Student: Which surface of bL21, a protein of the large subunit of the bacterial ribosome, does this three-helix minibinder cover? These are the two starting sequences.
Target, bL21: MYAIVEAGGKQHKVEVGQRVLVERIWPEAEAGTQVTFDRVLLVRTDQAVRLGNPTVAGATVKATVLRPLRGEKVIVFKKKRRKQYRRTKGHRQNLFEVRIDAIEA
Starting binder: HESDDEEEIEELYEEFVEEVEELLDNAPDLSPEEKKEIIQRLIEIFRRFKKIFSKLGSPEVKKLLKTMAKVIDYFEEEYEDQ

Predicted starting complex, target first:
């Protein structure tokens, strides 16, 4: 069973037991905190794939925060931390590494 | 007519799901060229779905189109530059 979830404007394919790097979308979470992805775009069950409308109704993905991380957002060809950015100044992303505990669909 | 469009939407939905299953289940066995071909078929299915949907105007189907687009974005990013 897999799911595709949306977190922080990015999509992630997840399955139980997988470790995934995601933006910190849970402001009070820390290592050991149980968190939920509630924006499930797609679920692959034994029977079928279900697409969300816009999310899959009744589907959630449960995970545990393993550790905080800081990601690097430097473009490979340039060393500056901000290039052609139109929203805010570029900075390292604050990430969590999470372990997927359950996909409930 | 309207019933023909509804049948085509159902077929396109099933085609989209089948191509997504191929990428999700079989990616390790696919060449980079095969992955790109499947993504292009997803994009074409999306365009056909969008064209029919614009005639019908259903808000629920519009939300489905947004999800399809995000799923395509996931695969395009995942297999970028292969």
């Amino acid at each position: 069973m897999y799911a595709i979830v949306e977190a922080g404007g990015k999509q992630h394919k997840v399955e139980v037991g997988q470790r995934v790097l995601v933006e910190r979308i849970w402001p009070e979470a820390e290592a050991g905190t149980q968190v939920t992805f509630d924006r499930v775009l797609l679920v692959r069950t034994d029977q079928a794939v279900r697409l969300g409308n816009p999310t899959v109704a009744g589907a959630t993905v449960k995970a545990t925060v393993l550790r905080p991380l800081r990601g690097e957002k430097v473009i490979v060809f340039k060393k500056k931390r901000r290039k052609q950015y139109r929203r805010t100044k570029g900075h390292r992303q604050n990430l969590f590494e999470v372990r997927i505990d359950a996909i409930e669909a | 007519h309207e019933s023909d469009d509804e049948e085509e939407i159902e077929e396109l939905y099933e085609e989209f799901v089948e191509e997504v299953e191929e990428l999700l289940d079989n990616a390790p066995d696919l060449s980079p060229e095969e992955k790109k071909e499947i993504i292009q078929r997803l994009i074409e299915i999306f365009r056909r779905f969008k064209k029919i949907f614009s005639k019908l105007g259903s808000p629920e189907v519009k939300k489905l189109l947004k999800t399809m687009a995000k799923v395509i974005d996931y695969f395009e990013e995942e297999y970028e530059d292969q």

Tutor: It covers a patch of strands plus one neighbouring loop. The strands offer greasy residues (target Ile4, Leu41, Leu42, Val49, Leu51), target Tyr2, and charges of both signs, including target Glu6, Lys13 and Arg44. The loop is target Gly52, Asn53 and Pro54. The binder meets all this with helices 1 and 3. Every structure and every binding effect discussed here is a model's prediction, so experiments could turn out differently.

Student: Take the starting binder as the template. Is the p.Tyr13Trp mutant predicted to bind the target less well?

Tutor: Yes, much weaker binding is predicted. In the template, Tyr13 on helix 1 packs against target Leu51, and its side chain hydrogen-bonds to that residue's backbone. For the mutant, the model settles on no reliable docked arrangement, so there are no new contacts to read. A likely reason is that tryptophan is bulkier and lacks the tyrosine hydroxyl. The template stays as it was.

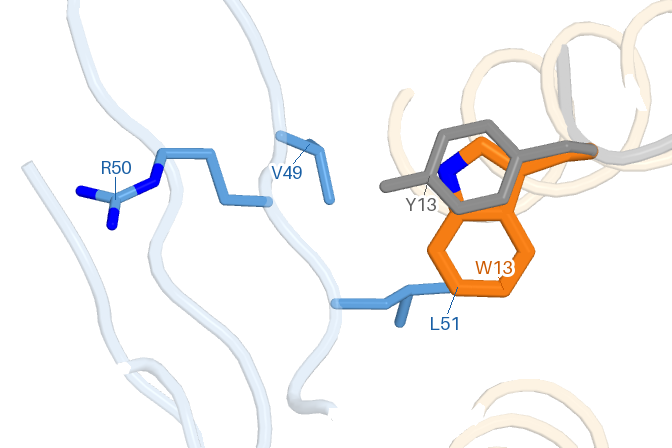
Binder p.Tyr13Trp laid onto the template's pose, with the old side chain in gray, the new one in orange and target Val49, Arg50 and Leu51 in blue. Throughout, dashed lines are the polar contacts of just the one model drawn; only those that persist from model to model count as bonds in the text.

Student: Quick question: does p.Phe16His/p.Lys70Gln make the binder bind the target better?

Tutor: No, it is predicted to bind far worse. Phe16 on helix 1 packs on target Leu51. Lys70 on helix 3 forms a salt bridge with target Glu6 and also packs on target Gln11 and Leu41, despite having target Arg39 nearby. The mutant's docking can't be predicted with confidence. Histidine is more polar than phenylalanine, and glutamine has no charge to offer Glu6, so either mutation could plausibly hurt; the pair doesn't say which does. The template is unchanged.

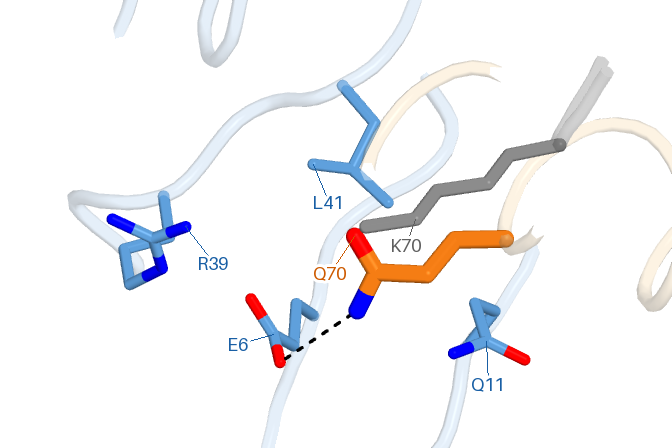
Binder p.Lys70Gln, shown with target Glu6, Gln11, Arg39 and Leu41.

Student: In what direction, if any, would p.Leu24Lys move binding to the target?

Tutor: Downward, and by a wide margin, in the prediction. Leu24, on helix 1, packs on target Lys13, and its backbone hydrogen-bonds to the same residue. With lysine there, no trustworthy pose emerges. The probable problem is a positive charge placed beside target Lys13, which is also positive. The template still stands.

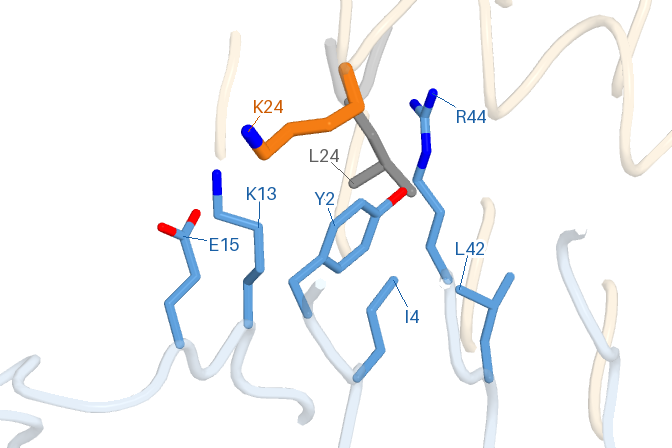
Binder p.Leu24Lys, shown with target Tyr2, Ile4, Lys13, Glu15, Leu42 and Arg44.

Student: Assume p.Asp25Glu were introduced. Is binding to the target predicted to drop?

Tutor: No, it's predicted to rise. Asp25 on helix 1 hydrogen-bonds to target Tyr2 and forms a salt bridge with target Arg44. Glu25 keeps both and also packs on Tyr2, perhaps because its side chain is longer while carrying the same charge. Elsewhere, binder Leu24 gains contact with target Leu42, while binder Leu64 loses target Leu51. This mutant becomes the new template.

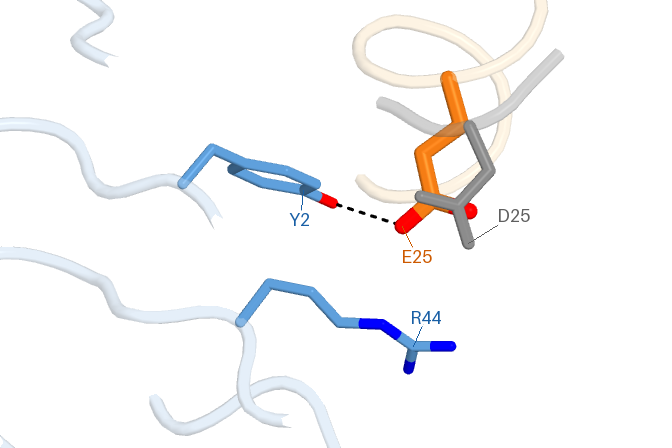
Binder p.Asp25Glu, shown with target Tyr2 and Arg44.

Student: Is the p.Lys70Tyr mutant predicted to bind less well than this new template?

Tutor: Yes, far weaker binding is predicted. This mutation tests position 70 by itself. Lys70 still has its salt bridge with target Glu6 and its packing on target Gln11 and Leu41, whereas the tyrosine mutant yields no dependable pose. Tyrosine can offer an aromatic surface but not the positive charge, and that loss is the likely cost. The template is kept.

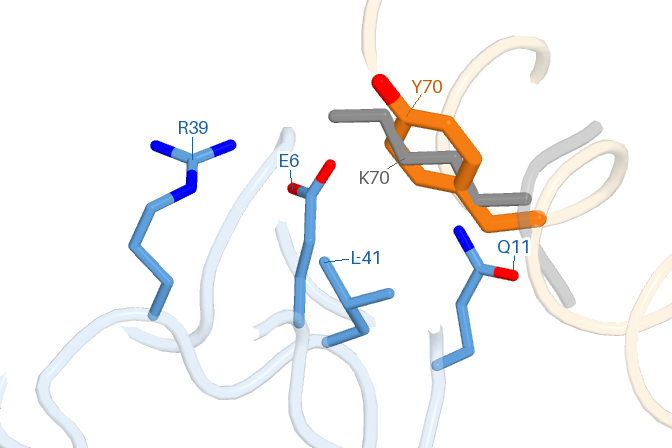
Binder p.Lys70Tyr, shown with target Glu6, Gln11, Arg39 and Leu41.

Student: And does p.Glu25Arg/p.Lys70Leu make the binder bind better?

Tutor: No, much worse binding is predicted. Here there is a pose to inspect. Arg25 loses the contacts with target Tyr2 and sits near target Arg44, positive beside positive. Leu70 keeps target Leu41 but gives up Glu6 and Gln11. Binder Leu24 also loses target Ile4 and its backbone hydrogen bond to target Lys13, though it gains packing on Arg44. Mismatched charge at both positions is a reasonable explanation, but their shares can't be separated. The template remains.

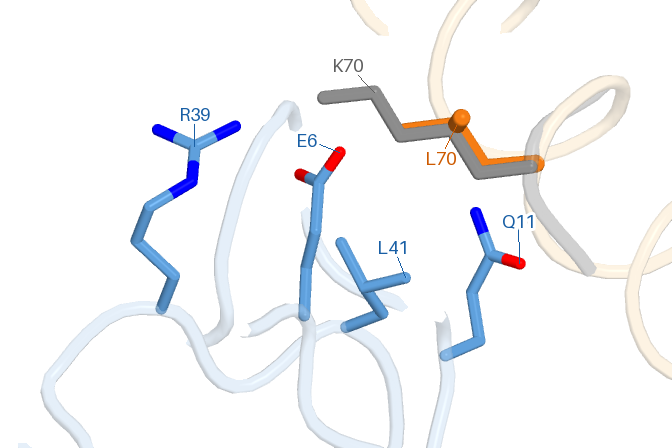
Binder p.Lys70Leu, shown with target Glu6, Gln11, Arg39 and Leu41.

Student: Which way, if any, would p.Lys63Gly/p.Leu64Ile move binding?

Tutor: Upward, according to the prediction. Both residues are on helix 3, by the target's loop. Lys63 packs on target Asn53 and Pro54, and Leu64 on Asn53. After the change, the backbones of Gly63, Ile64 and nearby Glu60 all hydrogen-bond to Asn53, and Ile64 still packs on it. Removing the long lysine side chain may let the helix backbone approach the loop, though the two mutations are only seen together. The double mutant is the new template.

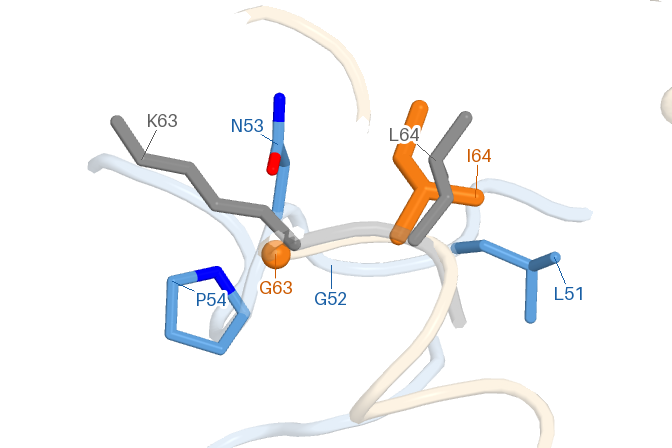
Binder p.Leu64Ile and p.Lys63Gly, shown with target Leu51, Gly52, Asn53 and Pro54.

Student: Suppose p.Glu25Tyr/p.Ile64Gln were introduced. Is binding predicted to drop?

Tutor: Yes, predicted to drop a long way. Tyr25 packs on target Arg44 and Val49, and its side chain hydrogen-bonds to the backbone of target Thr45, but the contacts with target Tyr2 and the salt bridge with Arg44 are gone. Binder Glu21 loses its own salt bridge with Arg44 too. Gln64 still packs on target Asn53, without the backbone hydrogen bond. Losing negative charge opposite Arg44 probably matters, but the glutamine can't be cleared of blame. The template holds.

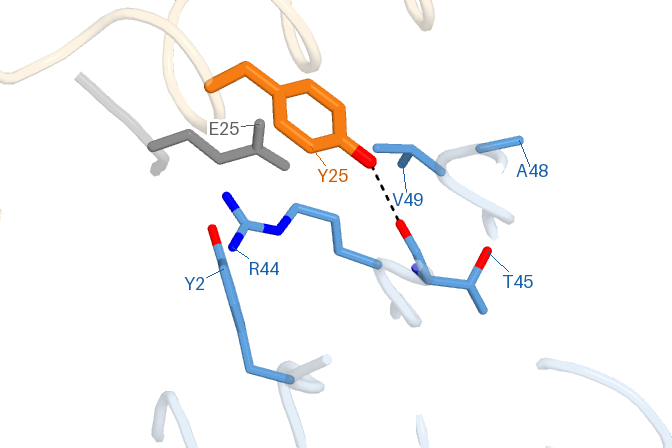
Binder p.Glu25Tyr, shown with target Tyr2, Arg44, Thr45, Ala48 and Val49.

Student: Is the p.Glu25Tyr/p.Gly63Tyr mutant predicted to bind less well than the template?

Tutor: Yes, far less well, in the prediction. Glu25 holds target Tyr2 and Arg44, and Gly63 touches target Asn53 through its backbone. With both replaced by tyrosine, the predicted docking is too uncertain to interpret. Position 25 again loses its negative charge, and position 63 gains a bulky ring near the loop; either could be responsible. The template is unchanged.

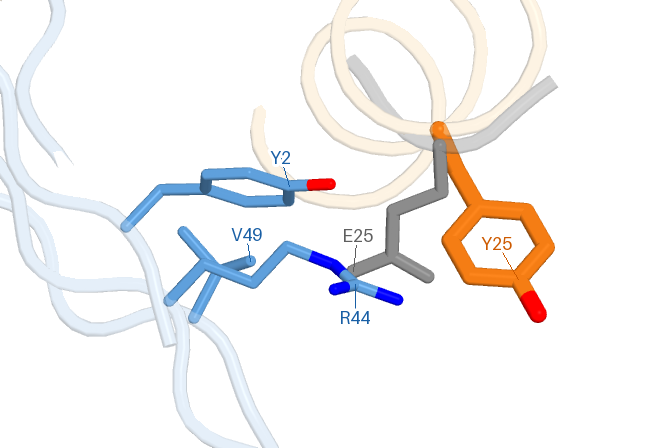
Binder p.Glu25Tyr, from the mutant that also carries p.Gly63Tyr, shown with target Tyr2, Arg44 and Val49.

Student: Does p.Glu60Lys/p.Glu77Asn improve binding?

Tutor: No, binding is predicted to stay about the same. Lys60 keeps the backbone hydrogen bond to target Asn53, as might be expected of a contact that doesn't use the side chain. Asn77 loses the salt bridge that Glu77, also on helix 3, makes with target Lys10. That bridge may contribute little, unless the other mutation compensates. The template is retained.

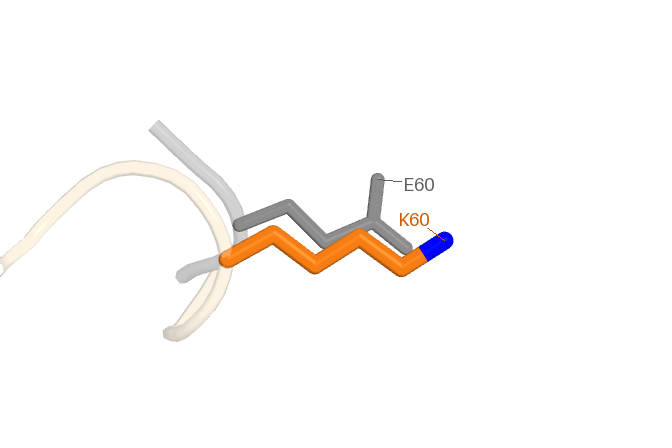
Binder p.Glu60Lys, with no target residue close enough to be drawn.

Student: In what direction would p.Leu24Val/p.Thr67Ala move binding?

Tutor: Upward, in the prediction. Val24 keeps target Tyr2 and Lys13 but loses Ile4, Leu42 and the backbone hydrogen bond to Lys13. Binder Val20 now packs on Leu42, and binder Phe75 on Ile4. On helix 3, Ala67 loses target Leu41 and the side-chain hydrogen bonds to the backbones of target Gly52 and Pro54, yet it still packs on Leu51 and Gly52 and now on Pro54 too. Smaller side chains may allow a closer fit, but the contacts alone don't settle why this is better, or which mutation helps. This mutant becomes the template.

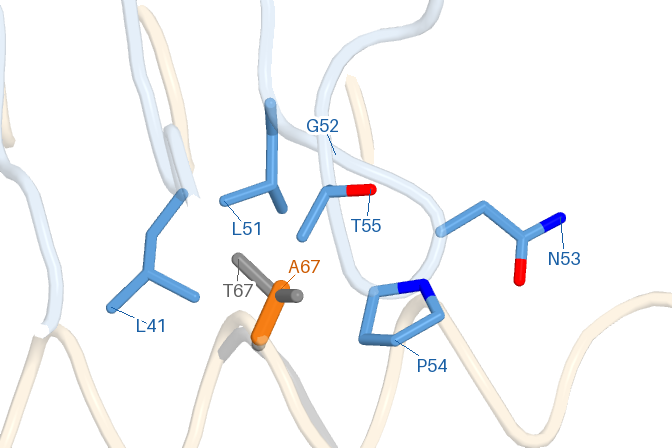
Binder p.Thr67Ala, shown with target Leu41, Leu51, Gly52, Asn53, Pro54 and Thr55.

Student: Say p.Phe75Tyr were introduced into that. Would binding be predicted to drop?

Tutor: Yes, and by a large predicted amount. Tyr75, on helix 3, still packs on target Ile4, and binder Val71 joins it. However, Glu25 loses both its contacts with target Tyr2, and Glu60 loses its backbone hydrogen bond to target Asn53. The added hydroxyl may sit poorly in a greasy spot. The template stays.

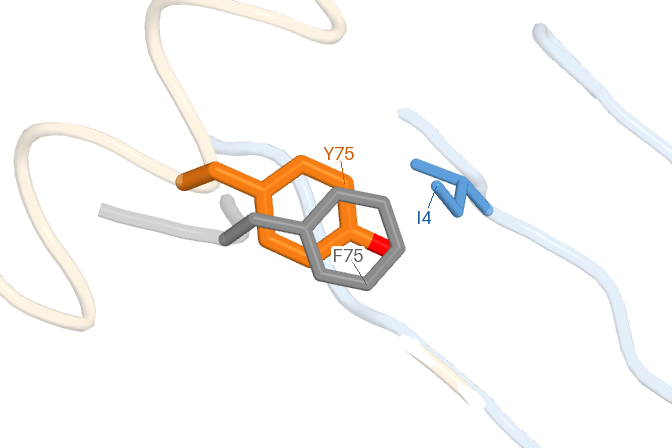
Binder p.Phe75Tyr, shown with target Ile4.

Student: Is the p.Glu21Val/p.Asp81Asn mutant predicted to bind less well?

Tutor: No, comparable binding is predicted. Val21 on helix 1 keeps the packing on target Val49 but gives up the salt bridge with target Arg44. Binder Glu25 also pairs with Arg44, which may soften the loss. Position 81, in a loop, has no steady contact with the target before or after. The template is not replaced.

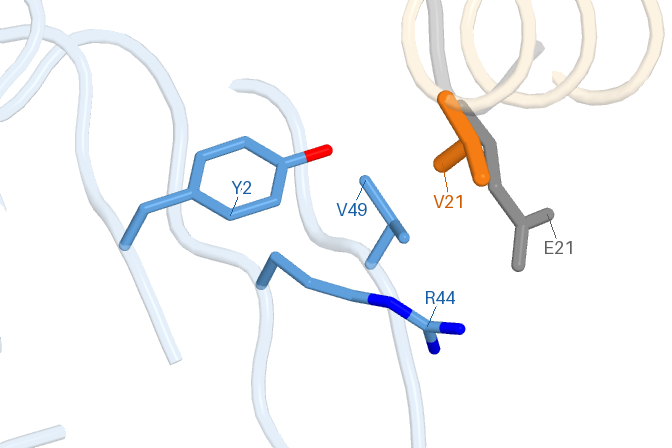
Binder p.Glu21Val, shown with target Tyr2, Arg44 and Val49.

Student: Does p.Met68Thr/p.Val71Ile make binding better?

Tutor: No, it's predicted to stay about level. On helix 3, Thr68 still packs on target Leu51. Ile71 packs on target Ile4, Leu41 and Leu42, where Val71 makes only marginal contact. Binder Glu77 gains a salt bridge with target Lys10, but the backbone hydrogen bonds from Glu60, Gly63 and Ile64 to target Asn53 disappear. Gains and losses may roughly cancel. The template is kept.

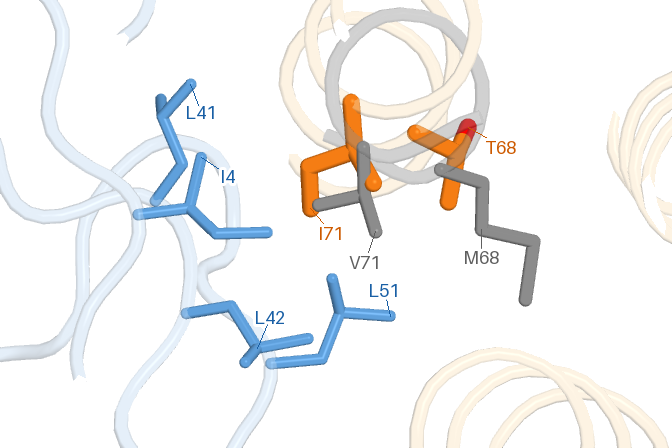
Binder p.Val71Ile and p.Met68Thr, shown with target Ile4, Leu41, Leu42 and Leu51.

Student: Which way would p.Phe75His move binding?

Tutor: Downward, with a large predicted loss. Phe75 packs on target Ile4; with histidine, the model gives no pose worth reading. Histidine is aromatic too, but more polar, which probably suits a greasy neighbour less well. The template is unaffected.

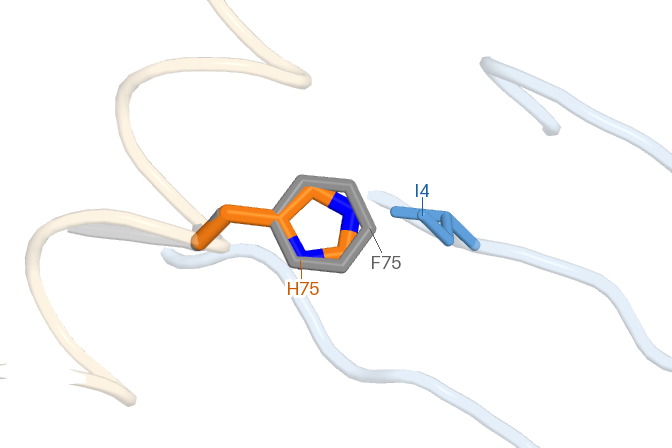
Binder p.Phe75His, shown with target Ile4.

Student: Assume p.Gly63Phe/p.Val71Ala were introduced. Is binding predicted to fall?

Tutor: Yes, predicted to fall far. The binder shifts to a different pose, in which Phe63 only grazes target Leu51 and Asn53 in place of Gly63's backbone hydrogen bond. Ala71 keeps slight contact with Leu51 alone. A large ring at 63 may crowd the loop, but the smaller residue at 71 could contribute. The template remains.

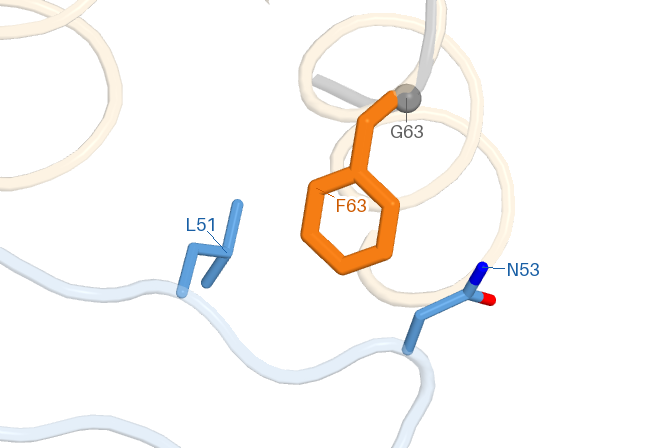
Binder p.Gly63Phe in its new pose, with the old binder laid onto it and target Leu51 and Asn53 drawn.

Student: Is weaker binding predicted for the p.Val20Asp/p.Glu21Asp mutant?

Tutor: Yes, much weaker binding is predicted. Val20 packs on target Leu42, while Glu21 pairs with target Arg44 and packs on target Val49. No convincing pose emerges for the mutant. A charge facing Leu42 is a plausible cause, although the shorter acid at 21 isn't ruled out. The template is not displaced.

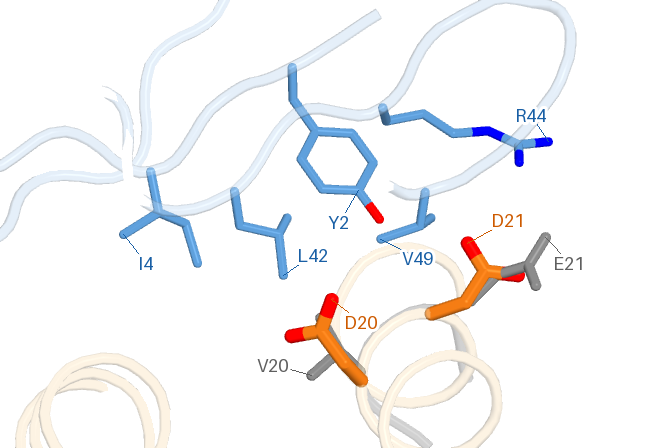
Binder p.Glu21Asp and p.Val20Asp laid onto the template's pose, shown with target Tyr2, Ile4, Leu42, Arg44 and Val49.

Student: Which design is best overall, then?

Tutor: The template that carries p.Asp25Glu, p.Lys63Gly, p.Leu64Ile, p.Leu24Val and p.Thr67Ala. It is predicted to bind far better than the starting binder, with a confidently modelled interface.
Best design: HESDDEEEIEELYEEFVEEVEELVENAPDLSPEEKKEIIQRLIEIFRRFKKIFSKLGSPEVKGILKAMAKVIDYFEEEYEDQ

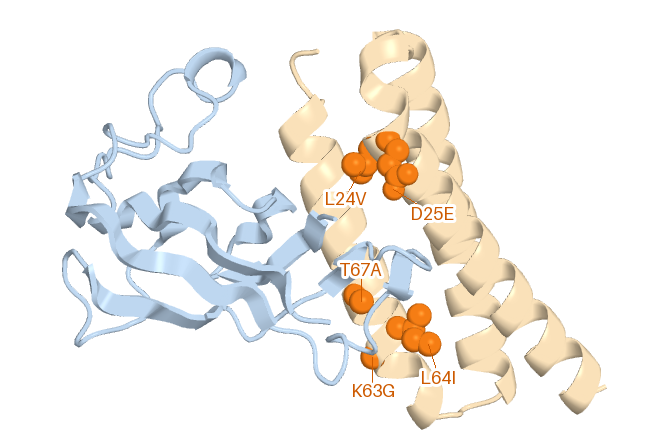
The whole complex, with the target in pale blue, the binder in pale orange and the side chains that differ from the start as orange spheres.

Student: So what does this target want from a binder?

Tutor: The predictions favor a negative charge at binder position 25, facing target Tyr2 and Arg44. Glutamate beats aspartate there, while arginine and tyrosine appear only in losing pairs. They favor lysine at 70, opposite target Glu6: tyrosine fails alone, and glutamine and leucine fail in company.

For the greasy strands, they favor keeping Tyr13 against target Leu51 and Phe75 against target Ile4, since even close aromatic relatives lose heavily. Position 24 accepts leucine or valine but not lysine. Phe16 and Val20 look worth keeping greasy, though their polar replacements were only seen in pairs.

Beside the target's loop, small or compact residues are favored: Gly63 with Ile64, and Ala67. Bulky rings at 63 are best avoided, with the caution that each came with a second mutation. Positions 21, 60, 68, 71 and 77 look more forgiving, because valine, lysine, threonine, isoleucine and asparagine there, each tested in a pair, leave predicted binding about level. That tolerance has limits, as aspartate at 21 and alanine at 71 both occur in losing pairs.